Target, an HPt domain-containing protein from bacteria: MTETILNQSMIKDIQDVMGDEAIEVISELIHSFLRDAPKQIVKMKDGVVENDREVVLLAAHTLKGSSANIGAEFLSSTSFELEMTAESDDIPLILSKINNIENAFNTTKAELQRVASNF

Starting nanobody, numbered sequentially along the chain: QVQLVESGGGLVQAGGSLRLSCAASGFTLSISIAAWYRQAPGKEREWVAAIYSGTGITRYADSVKGRFTISRDNAKNTVYLQMNSLKPEDTAVYYCNVLDFGFDSPRRQYWGQGTQVTVSA

Co-folded model of the target and the binder:
Amino acid sequence: MTETILNQSMIKDIQDVMGDEAIEVISELIHSFLRDAPKQIVKMKDGVVENDREVVLLAAHTLKGSSANIGAEFLSSTSFELEMTAESDDIPLILSKINNIENAFNTTKAELQRVASNF
Amino acid sequence: QVQLVESGGGLVQAGGSLRLSCAASGFTLSISIAAWYRQAPGKEREWVAAIYSGTGITRYADSVKGRFTISRDNAKNTVYLQMNSLKPEDTAVYYCNVLDFGFDSPRRQYWGQGTQVTVSA
């Protein structure tokens, strides 16, 4: 499976349905994602601090889903890796996976902002 | 089990009105684009109207502007198409379509089974 930073098939689907209004819809979806995704990363870190692996798992699950919906396949895959192992990995490994998620998010954010600037 | 069910079609004289409903089950119409399409016999399916749940922004085909209104009721998980000043050329099977961007679901496209609208001259 090839995992892209940003699969833009969602943009085409929205353009097909919304026509001239697509830019406003796509921009709102991007803004909503960029507002909410950092909150999930904070929840992951807080879950580690509180020794609450279920919080880590749920935050990773949420970010996996929202990333997939915006076309951020690499970030979604990275989030899934943490989701699958949050209950079993030792803390240093969990922290390493959170760092990978954070790096993937920063790359995804840059790509989403680039796409939005071309509107 | 995700399902879209259209209703409200029927036979009406030209100049009349109908209101189509599209009820969603198995998912919530929270972050989505809902649309209506129609297909007359022997013709390709054509897009009619769309609404984005996030901002409520709408789009209409030129042939229906000013006569049709798309709306949604989040509490009832339902999308509507109010059709006024109906013309014989509006005769078609009308289909509900949803592009779902909801949190716990992969992005999906769903189609209803269609509801017949017949406008007599």

All structures and outcomes here are computed, not measured, and may not reflect real binding.

## Mutant 1

Swapped into the starting design, p.Ile31Tyr + p.Arg59Phe greatly impairs predicted binding. No reliable pose emerges. Ile31 in CDR1 only grazes target Leu29, but Arg59 in CDR2 hydrogen-bonds to the backbone of target Val17 and Met18, which a phenyl ring cannot do.

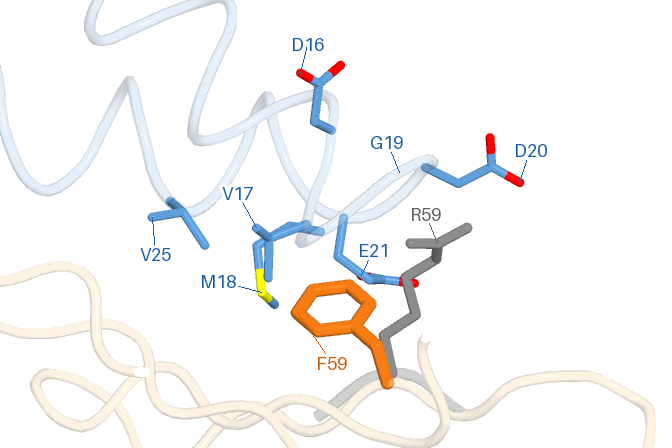
p.Arg59Phe laid onto the earlier pose near target Val17, Met18 and Gly19, with the old side chain gray, the new one orange and the target blue. Dashes in these pictures mark polar contacts in a single prediction; the text counts only contacts that most of the models share.

## Mutant 2

Compared with the starting design, p.Ile33Val + p.Tyr52Gln + p.Pro106Tyr is predicted to reduce affinity sharply. The pose is uncertain. Tyr52 in CDR2 normally rests on target Val25, Glu28 and Leu29 and hydrogen-bonds to Glu28. Losing that ring may matter, though the other swaps could contribute.

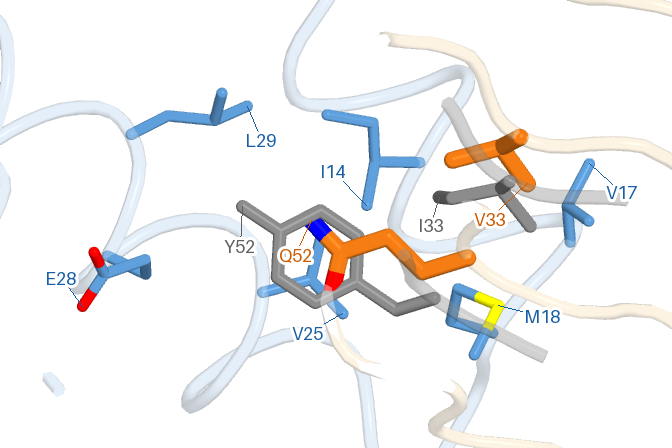
p.Ile33Val and p.Tyr52Gln beside target Val17, Met18, Val25 and Glu28.

## Mutant 3

p.Arg107Tyr + p.Gln109Lys: a better binder in the prediction. In CDR3, Arg107 gives up its salt bridge to target Asp13 and its hydrogen bonds to Ser9 and Asn69. Tyr107 lies against target Met10 and Asp13 and hydrogen-bonds to the latter, while Lys109 takes over the salt bridge, which Gln109 could not form. Dividing packing and charge pairing between residues may explain the gain. Both swaps carry forward in the current lead.

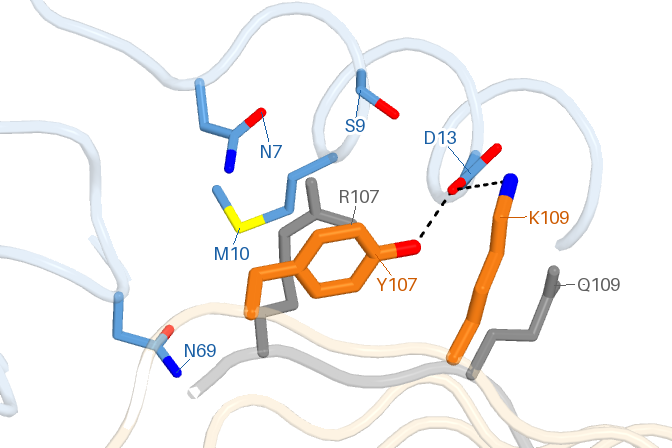
p.Arg107Tyr and p.Gln109Lys near target Ser9, Met10 and Asp13.

## Mutant 4

Next is p.Ile33Val + p.Phe103Gly + p.Ser105Gly, whose modelled binding is stronger than the current lead's. Val33 in CDR1 keeps target Val17 and Met18 but lets go of Ile14, which binder Leu99 picks up. Gly103 loses the backbone bond to target Ser66, while Gly105 adds one to the Asn69 backbone and Pro106 settles on target Ala68. The glycines may let CDR3 fit closer to this helix. All three swaps are kept.

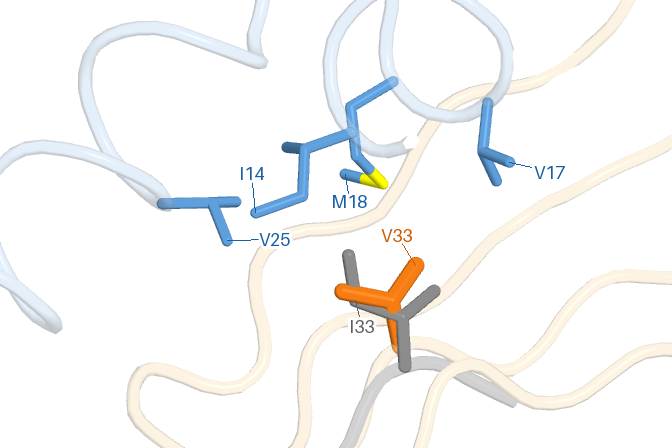
p.Ile33Val beside target Ile14, Val17 and Met18.

## Mutant 5

If p.Ile51Glu + p.Arg59Thr + p.Phe101Met is engineered into the current lead, the target is expected to find it an essentially unchanged partner. Position 51 stays peripheral. Thr59 lacks arginine's backbone bond to target Met18 but still packs there, and touches Glu21. Met101 retains target Met10 and Leu29 while losing Ile14 and Asn69. Neither Arg59 nor Phe101 seems indispensable, but these swaps are not kept.

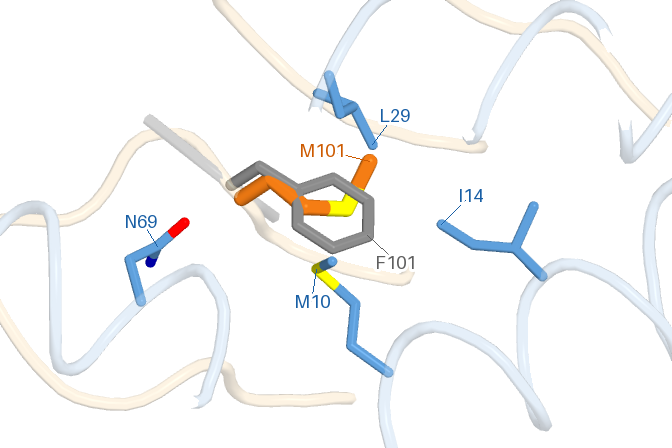
p.Phe101Met among target Met10, Ile14, Leu29 and Asn69.

## Mutant 6

Swapped into the current lead, p.Thr55Gly + p.Ile57Leu + p.Phe101Thr boosts predicted binding. In CDR2, Gly55 drops a marginal contact with target Glu28, and Leu57 keeps Glu24 but not Glu21. Thr101 still reaches target Met10 and Leu29, though not Ile14 or Asn69. The backbones of binder Asp100 and Gly103 gain hydrogen bonds to target Asn69 and Ser66, respectively, so the smaller residue may help CDR3 settle. This becomes the current lead.

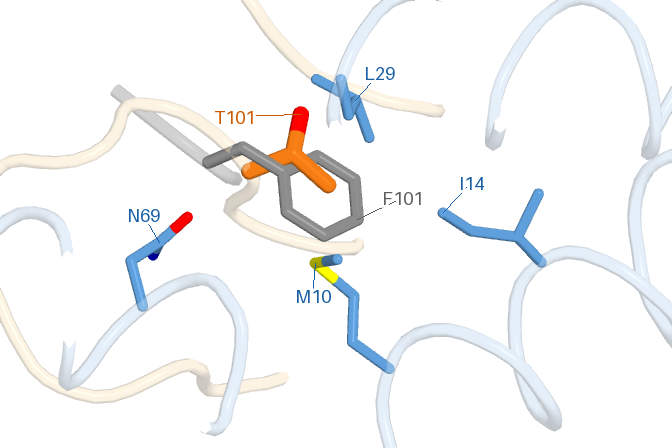
p.Phe101Thr among target Met10, Ile14, Leu29 and Asn69.

## Mutant 7

Compared with the current lead, p.Ile31Pro + p.Tyr107Arg is predicted to lower affinity greatly. Arg107 regains its salt bridge to target Asp13 but lacks tyrosine's packing against Ser9 and Asn69. With Lys109 already serving Asp13, the charge may add little. Pro31 makes no lasting contact and could also distort CDR1.

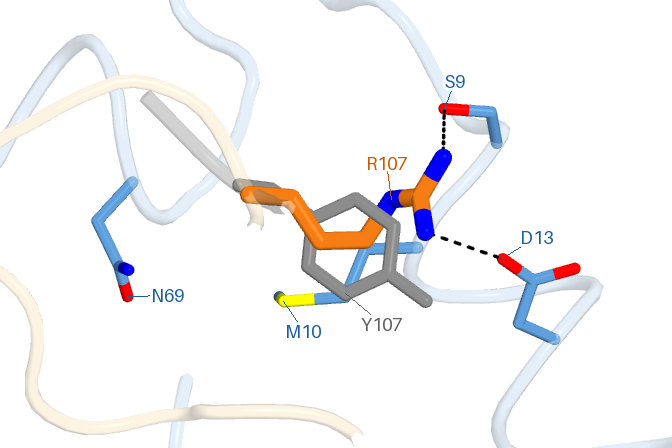
p.Tyr107Arg near target Ser9, Met10, Asp13 and Asn69.

## Mutant 8

p.Val33Ala + p.Gly103Arg + p.Tyr107Thr: a much worse binder by prediction. The model finds no dependable pose. Alanine and threonine offer less surface to target Val17, Met18 and Met10, and arginine adds bulk where the binder's backbone meets target Ser66.

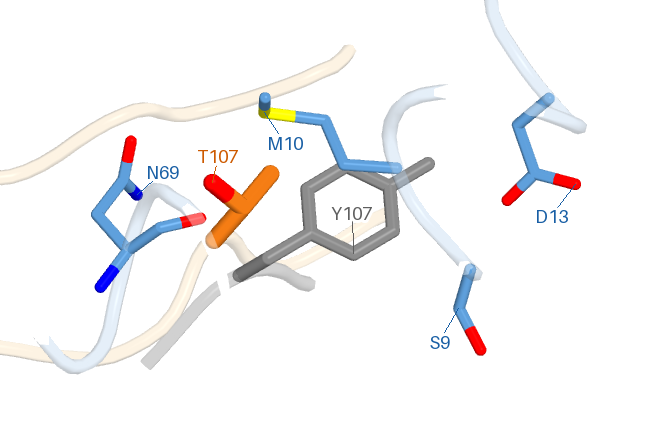
p.Tyr107Thr laid onto the earlier pose by target Met10 and Asp13.

## Mutant 9

For p.Ile31His + p.Gly103Ser + p.Tyr107Lys, computed binding is far weaker than the current lead's. Placement is unreliable. Lysine could pair with target Asp13 but has no flat face for Met10, and serine may restrict the loop beside target Asn69.

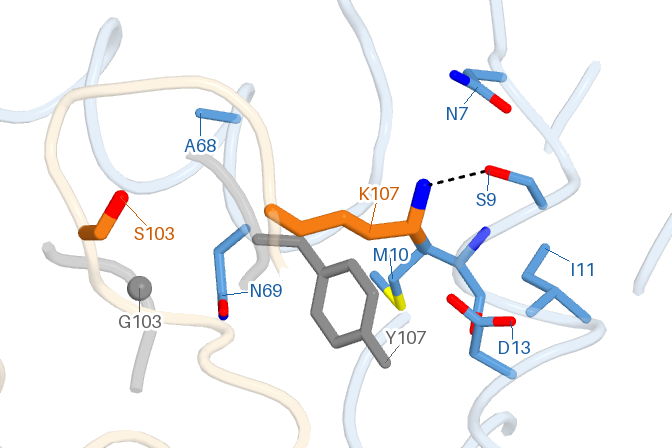
p.Tyr107Lys and p.Gly103Ser near target Met10, Asp13 and Asn69.

## Mutant 10

With p.Thr58His + p.Gly103Asn + p.Gly105Ala built in, the target should find the binder a looser partner, the model predicts. His58 makes no stable contact. Asn103 touches target Ser66 but loses glycine's backbone bonds to Ser66 and Asn69, and Ala105 loses those to the backbone of target Gly65 and Asn69. Even small side chains may disturb this close approach.

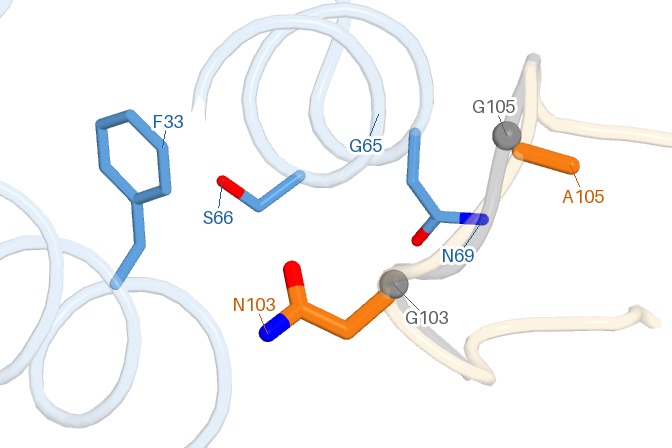
p.Gly103Asn and p.Gly105Ala beside target Gly65, Ser66 and Asn69.

## Mutant 11

Introduced into the current lead, p.Leu57Phe + p.Leu99Ile + p.Pro106Thr severely impairs modelled binding. No convincing pose results. The original residues contact target Glu24 (Leu57), Asp13, Ile14 and Val17 (Leu99), and Ala68 (Pro106). Altered branching or lost proline rigidity could matter, but the contacts cannot identify the cause.

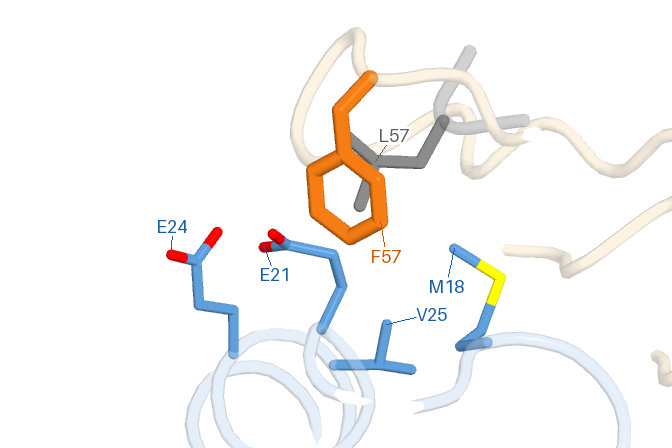
p.Leu57Phe near target Glu21, Glu24 and Val25.

## Mutant 12

Relative to the current lead, p.Tyr52Asp + p.Thr101Phe + p.Gly103Ser is predicted to cut affinity steeply. Asp52 loses tyrosine's hold on target Val25 and Glu28 and brings negative charge to an acidic helix. Ser103 loses the backbone bonds to target Ser66 and Asn69. Phe101 regains target Ile14 and was present in earlier leads, so it seems the less likely cause.

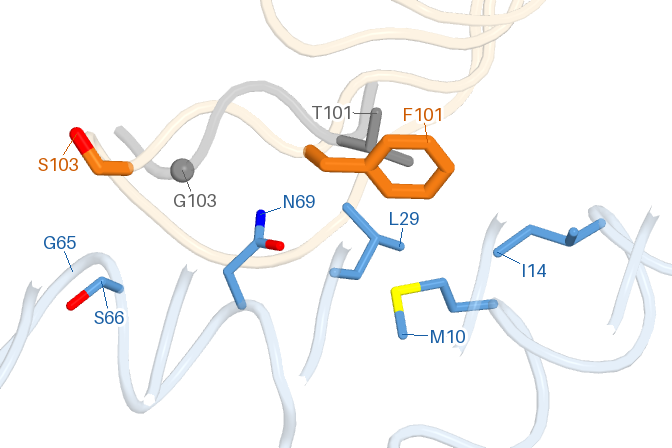
p.Thr101Phe and p.Gly103Ser near target Ile14, Leu29, Ser66 and Asn69.

## Mutant 13

p.Ile51Glu + p.Tyr107Trp: a far worse predicted binder. Glu51 remains marginal and was tolerated in mutant 5, which points toward Trp107. It still covers target Met10 and Asp13 but loses the Asp13 hydrogen bond and contact with Ser9 and Asn69. Backbone bonds from CDR3 to target Gly65 and Ser66 also vanish, suggesting that the larger ring displaces the loop.

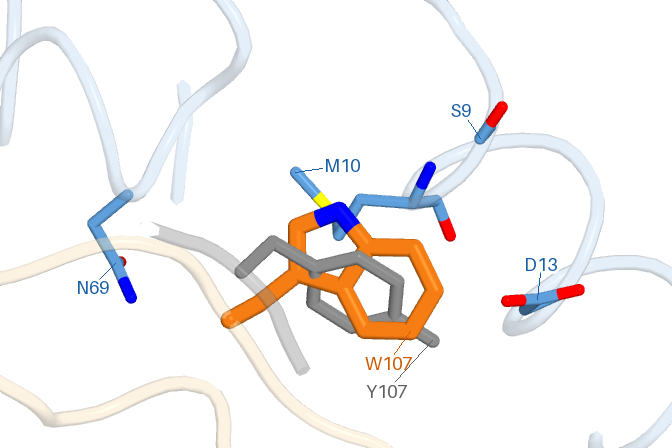
p.Tyr107Trp against target Ser9, Met10, Asp13 and Asn69.

## Mutant 14

The p.Tyr52Arg + p.Tyr107Asp mutant has much weaker modelled binding than the current lead. Its pose is unresolved. Both tyrosine rings are gone, and although arginine might complement target Glu28, aspartate would probably repel target Asp13.

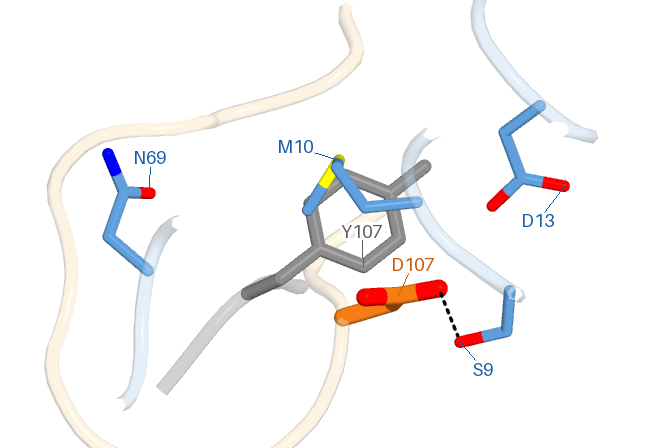
p.Tyr107Asp near target Met10 and Asp13.

## Mutant 15

If p.Arg59Tyr + p.Gly102Asn + p.Tyr107Phe is engineered in, the target is predicted to find a far looser partner. No pose is trustworthy. Phenylalanine lacks the hydroxyl for target Asp13, but the loss of arginine's bond to target Val17, or added bulk near Asn69, could also be responsible.

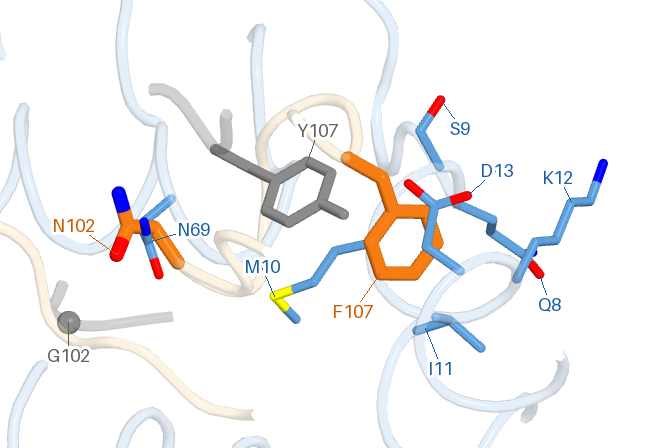
p.Tyr107Phe and p.Gly102Asn laid onto the earlier pose near target Met10, Asp13 and Asn69.

## Mutant 16

Swapped into the current lead, p.Leu99Glu + p.Asp100Tyr + p.Gly102Asn greatly weakens predicted binding. The binder cannot be placed with confidence. Glutamate would put a charge against hydrophobic target Ile14 and Val17, beside acidic Asp13. The other swaps may disturb the loop near target Asn69.

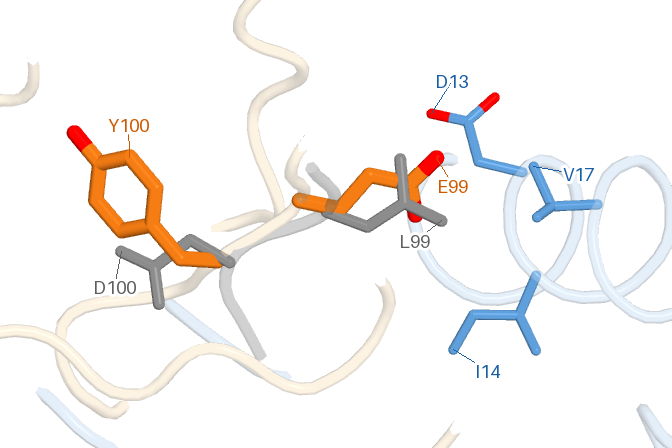
p.Leu99Glu and p.Asp100Tyr laid onto the earlier pose by target Asp13, Ile14 and Val17.

## Mutant 17

Compared with the current lead, p.Thr58Ile + p.Leu99Ser + p.Tyr107Gly is expected to lose much of its affinity. The binder moves to a different pose, with Ser99 brushing target Ser96 and the Gly107 backbone bonding to target Asn100. Stripping the side chains that cover target Met10, Ile14 and Val17 probably frees it from the original site.

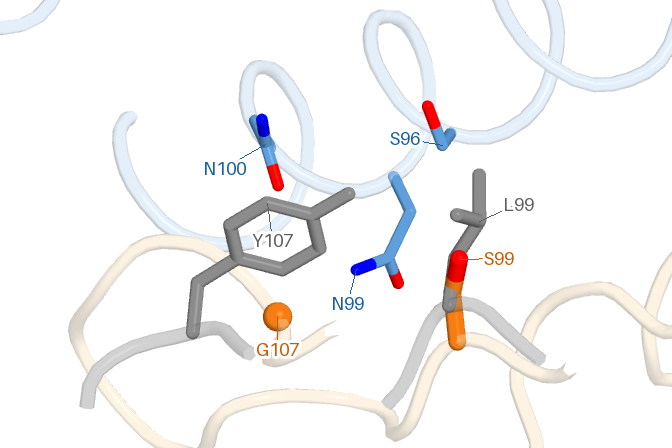
p.Tyr107Gly and p.Leu99Ser, with the old binder laid onto the new pose, near target Ser96, Asn99 and Asn100.

## Mutant 18

p.Ala50Lys + p.Tyr107Ile: a much poorer binder, as modelled. The pose is in doubt. Ala50 in CDR2 sits against target Val17, where a long, charged lysine may not fit, and isoleucine has no side-chain hydrogen bond to offer target Asp13.

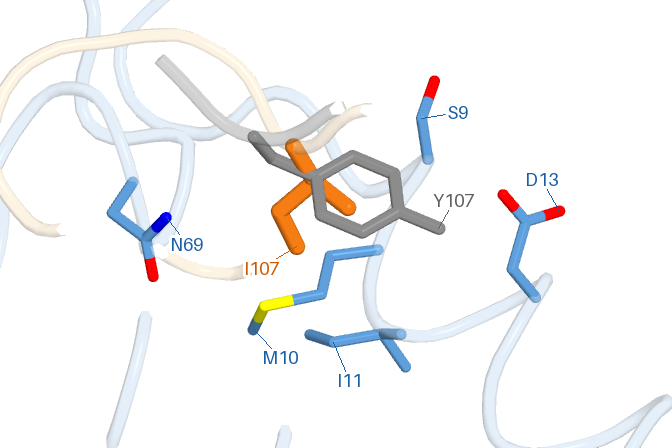
p.Tyr107Ile laid onto the earlier pose near target Met10 and Asp13.

## Mutant 19

Here the mutant is p.Ala50Leu + p.Leu57Met + p.Tyr107Met, and its predicted binding falls far below the current lead's. No credible pose appears. Leucine may crowd target Val17 despite being hydrophobic, and Met107 lacks both the ring and the hydroxyl that met target Met10 and Asp13.

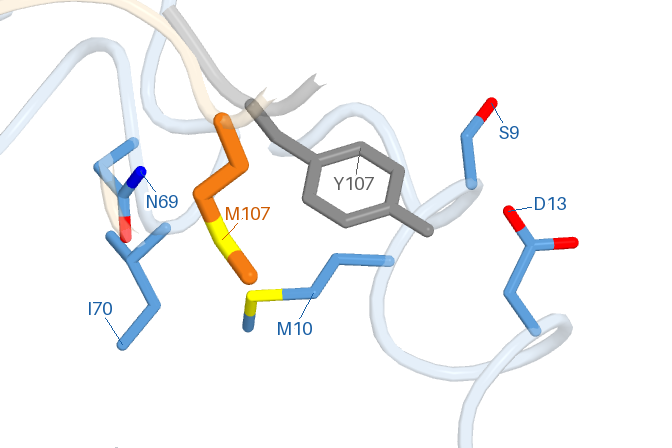
p.Tyr107Met laid onto the earlier pose near target Met10, Asp13 and Asn69.

## What the predictions favor

The best design is mutant 6, which combines the swaps of mutants 3, 4 and 6. It has a confidently modelled interface and is predicted to bind far better than the start.

Final sequence: QVQLVESGGGLVQAGGSLRLSCAASGFTLSISVAAWYRQAPGKEREWVAAIYSGGGLTRYADSVKGRFTISRDNAKNTVYLQMNSLKPEDTAVYYCNVLDTGGDGPYRKYWGQGTQVTVSA

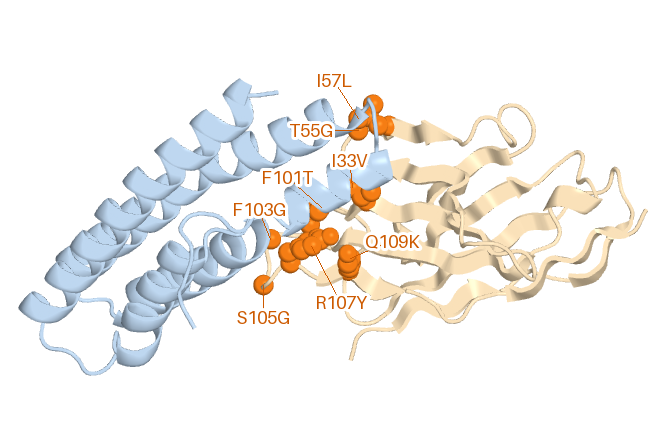
The final complex, target pale blue and binder pale orange, with side chains that differ from the start as orange spheres.

Because swaps came in groups, preferences at single positions are inferences. Around target Ser9, Met10 and Asp13, the predictions favor Tyr107 for packing and hydrogen bonding, with Lys109 supplying the positive charge. The hydrophobic patch of target Ile14, Val17 and Met18 suits compact nonpolar residues: Val33, Ala50 and Leu99. Binder Arg59 and framework Trp47 bond to the target's Val17 backbone, though a mutant with Thr59 is tolerated.

Binder Tyr52 suits target Val25 and Glu28, and Thr101 is large enough for target Met10 and Leu29. Along target Gly65 to Asn69, backbone hydrogen bonding dominates, favoring Gly103 and Gly105, with Pro106 resting on target Ala68.

The predictions argue against replacing either tyrosine, enlarging positions 50, 103 or 105 in the final design, making position 99 polar, or bringing acidic side chains near target Asp13 and Glu28.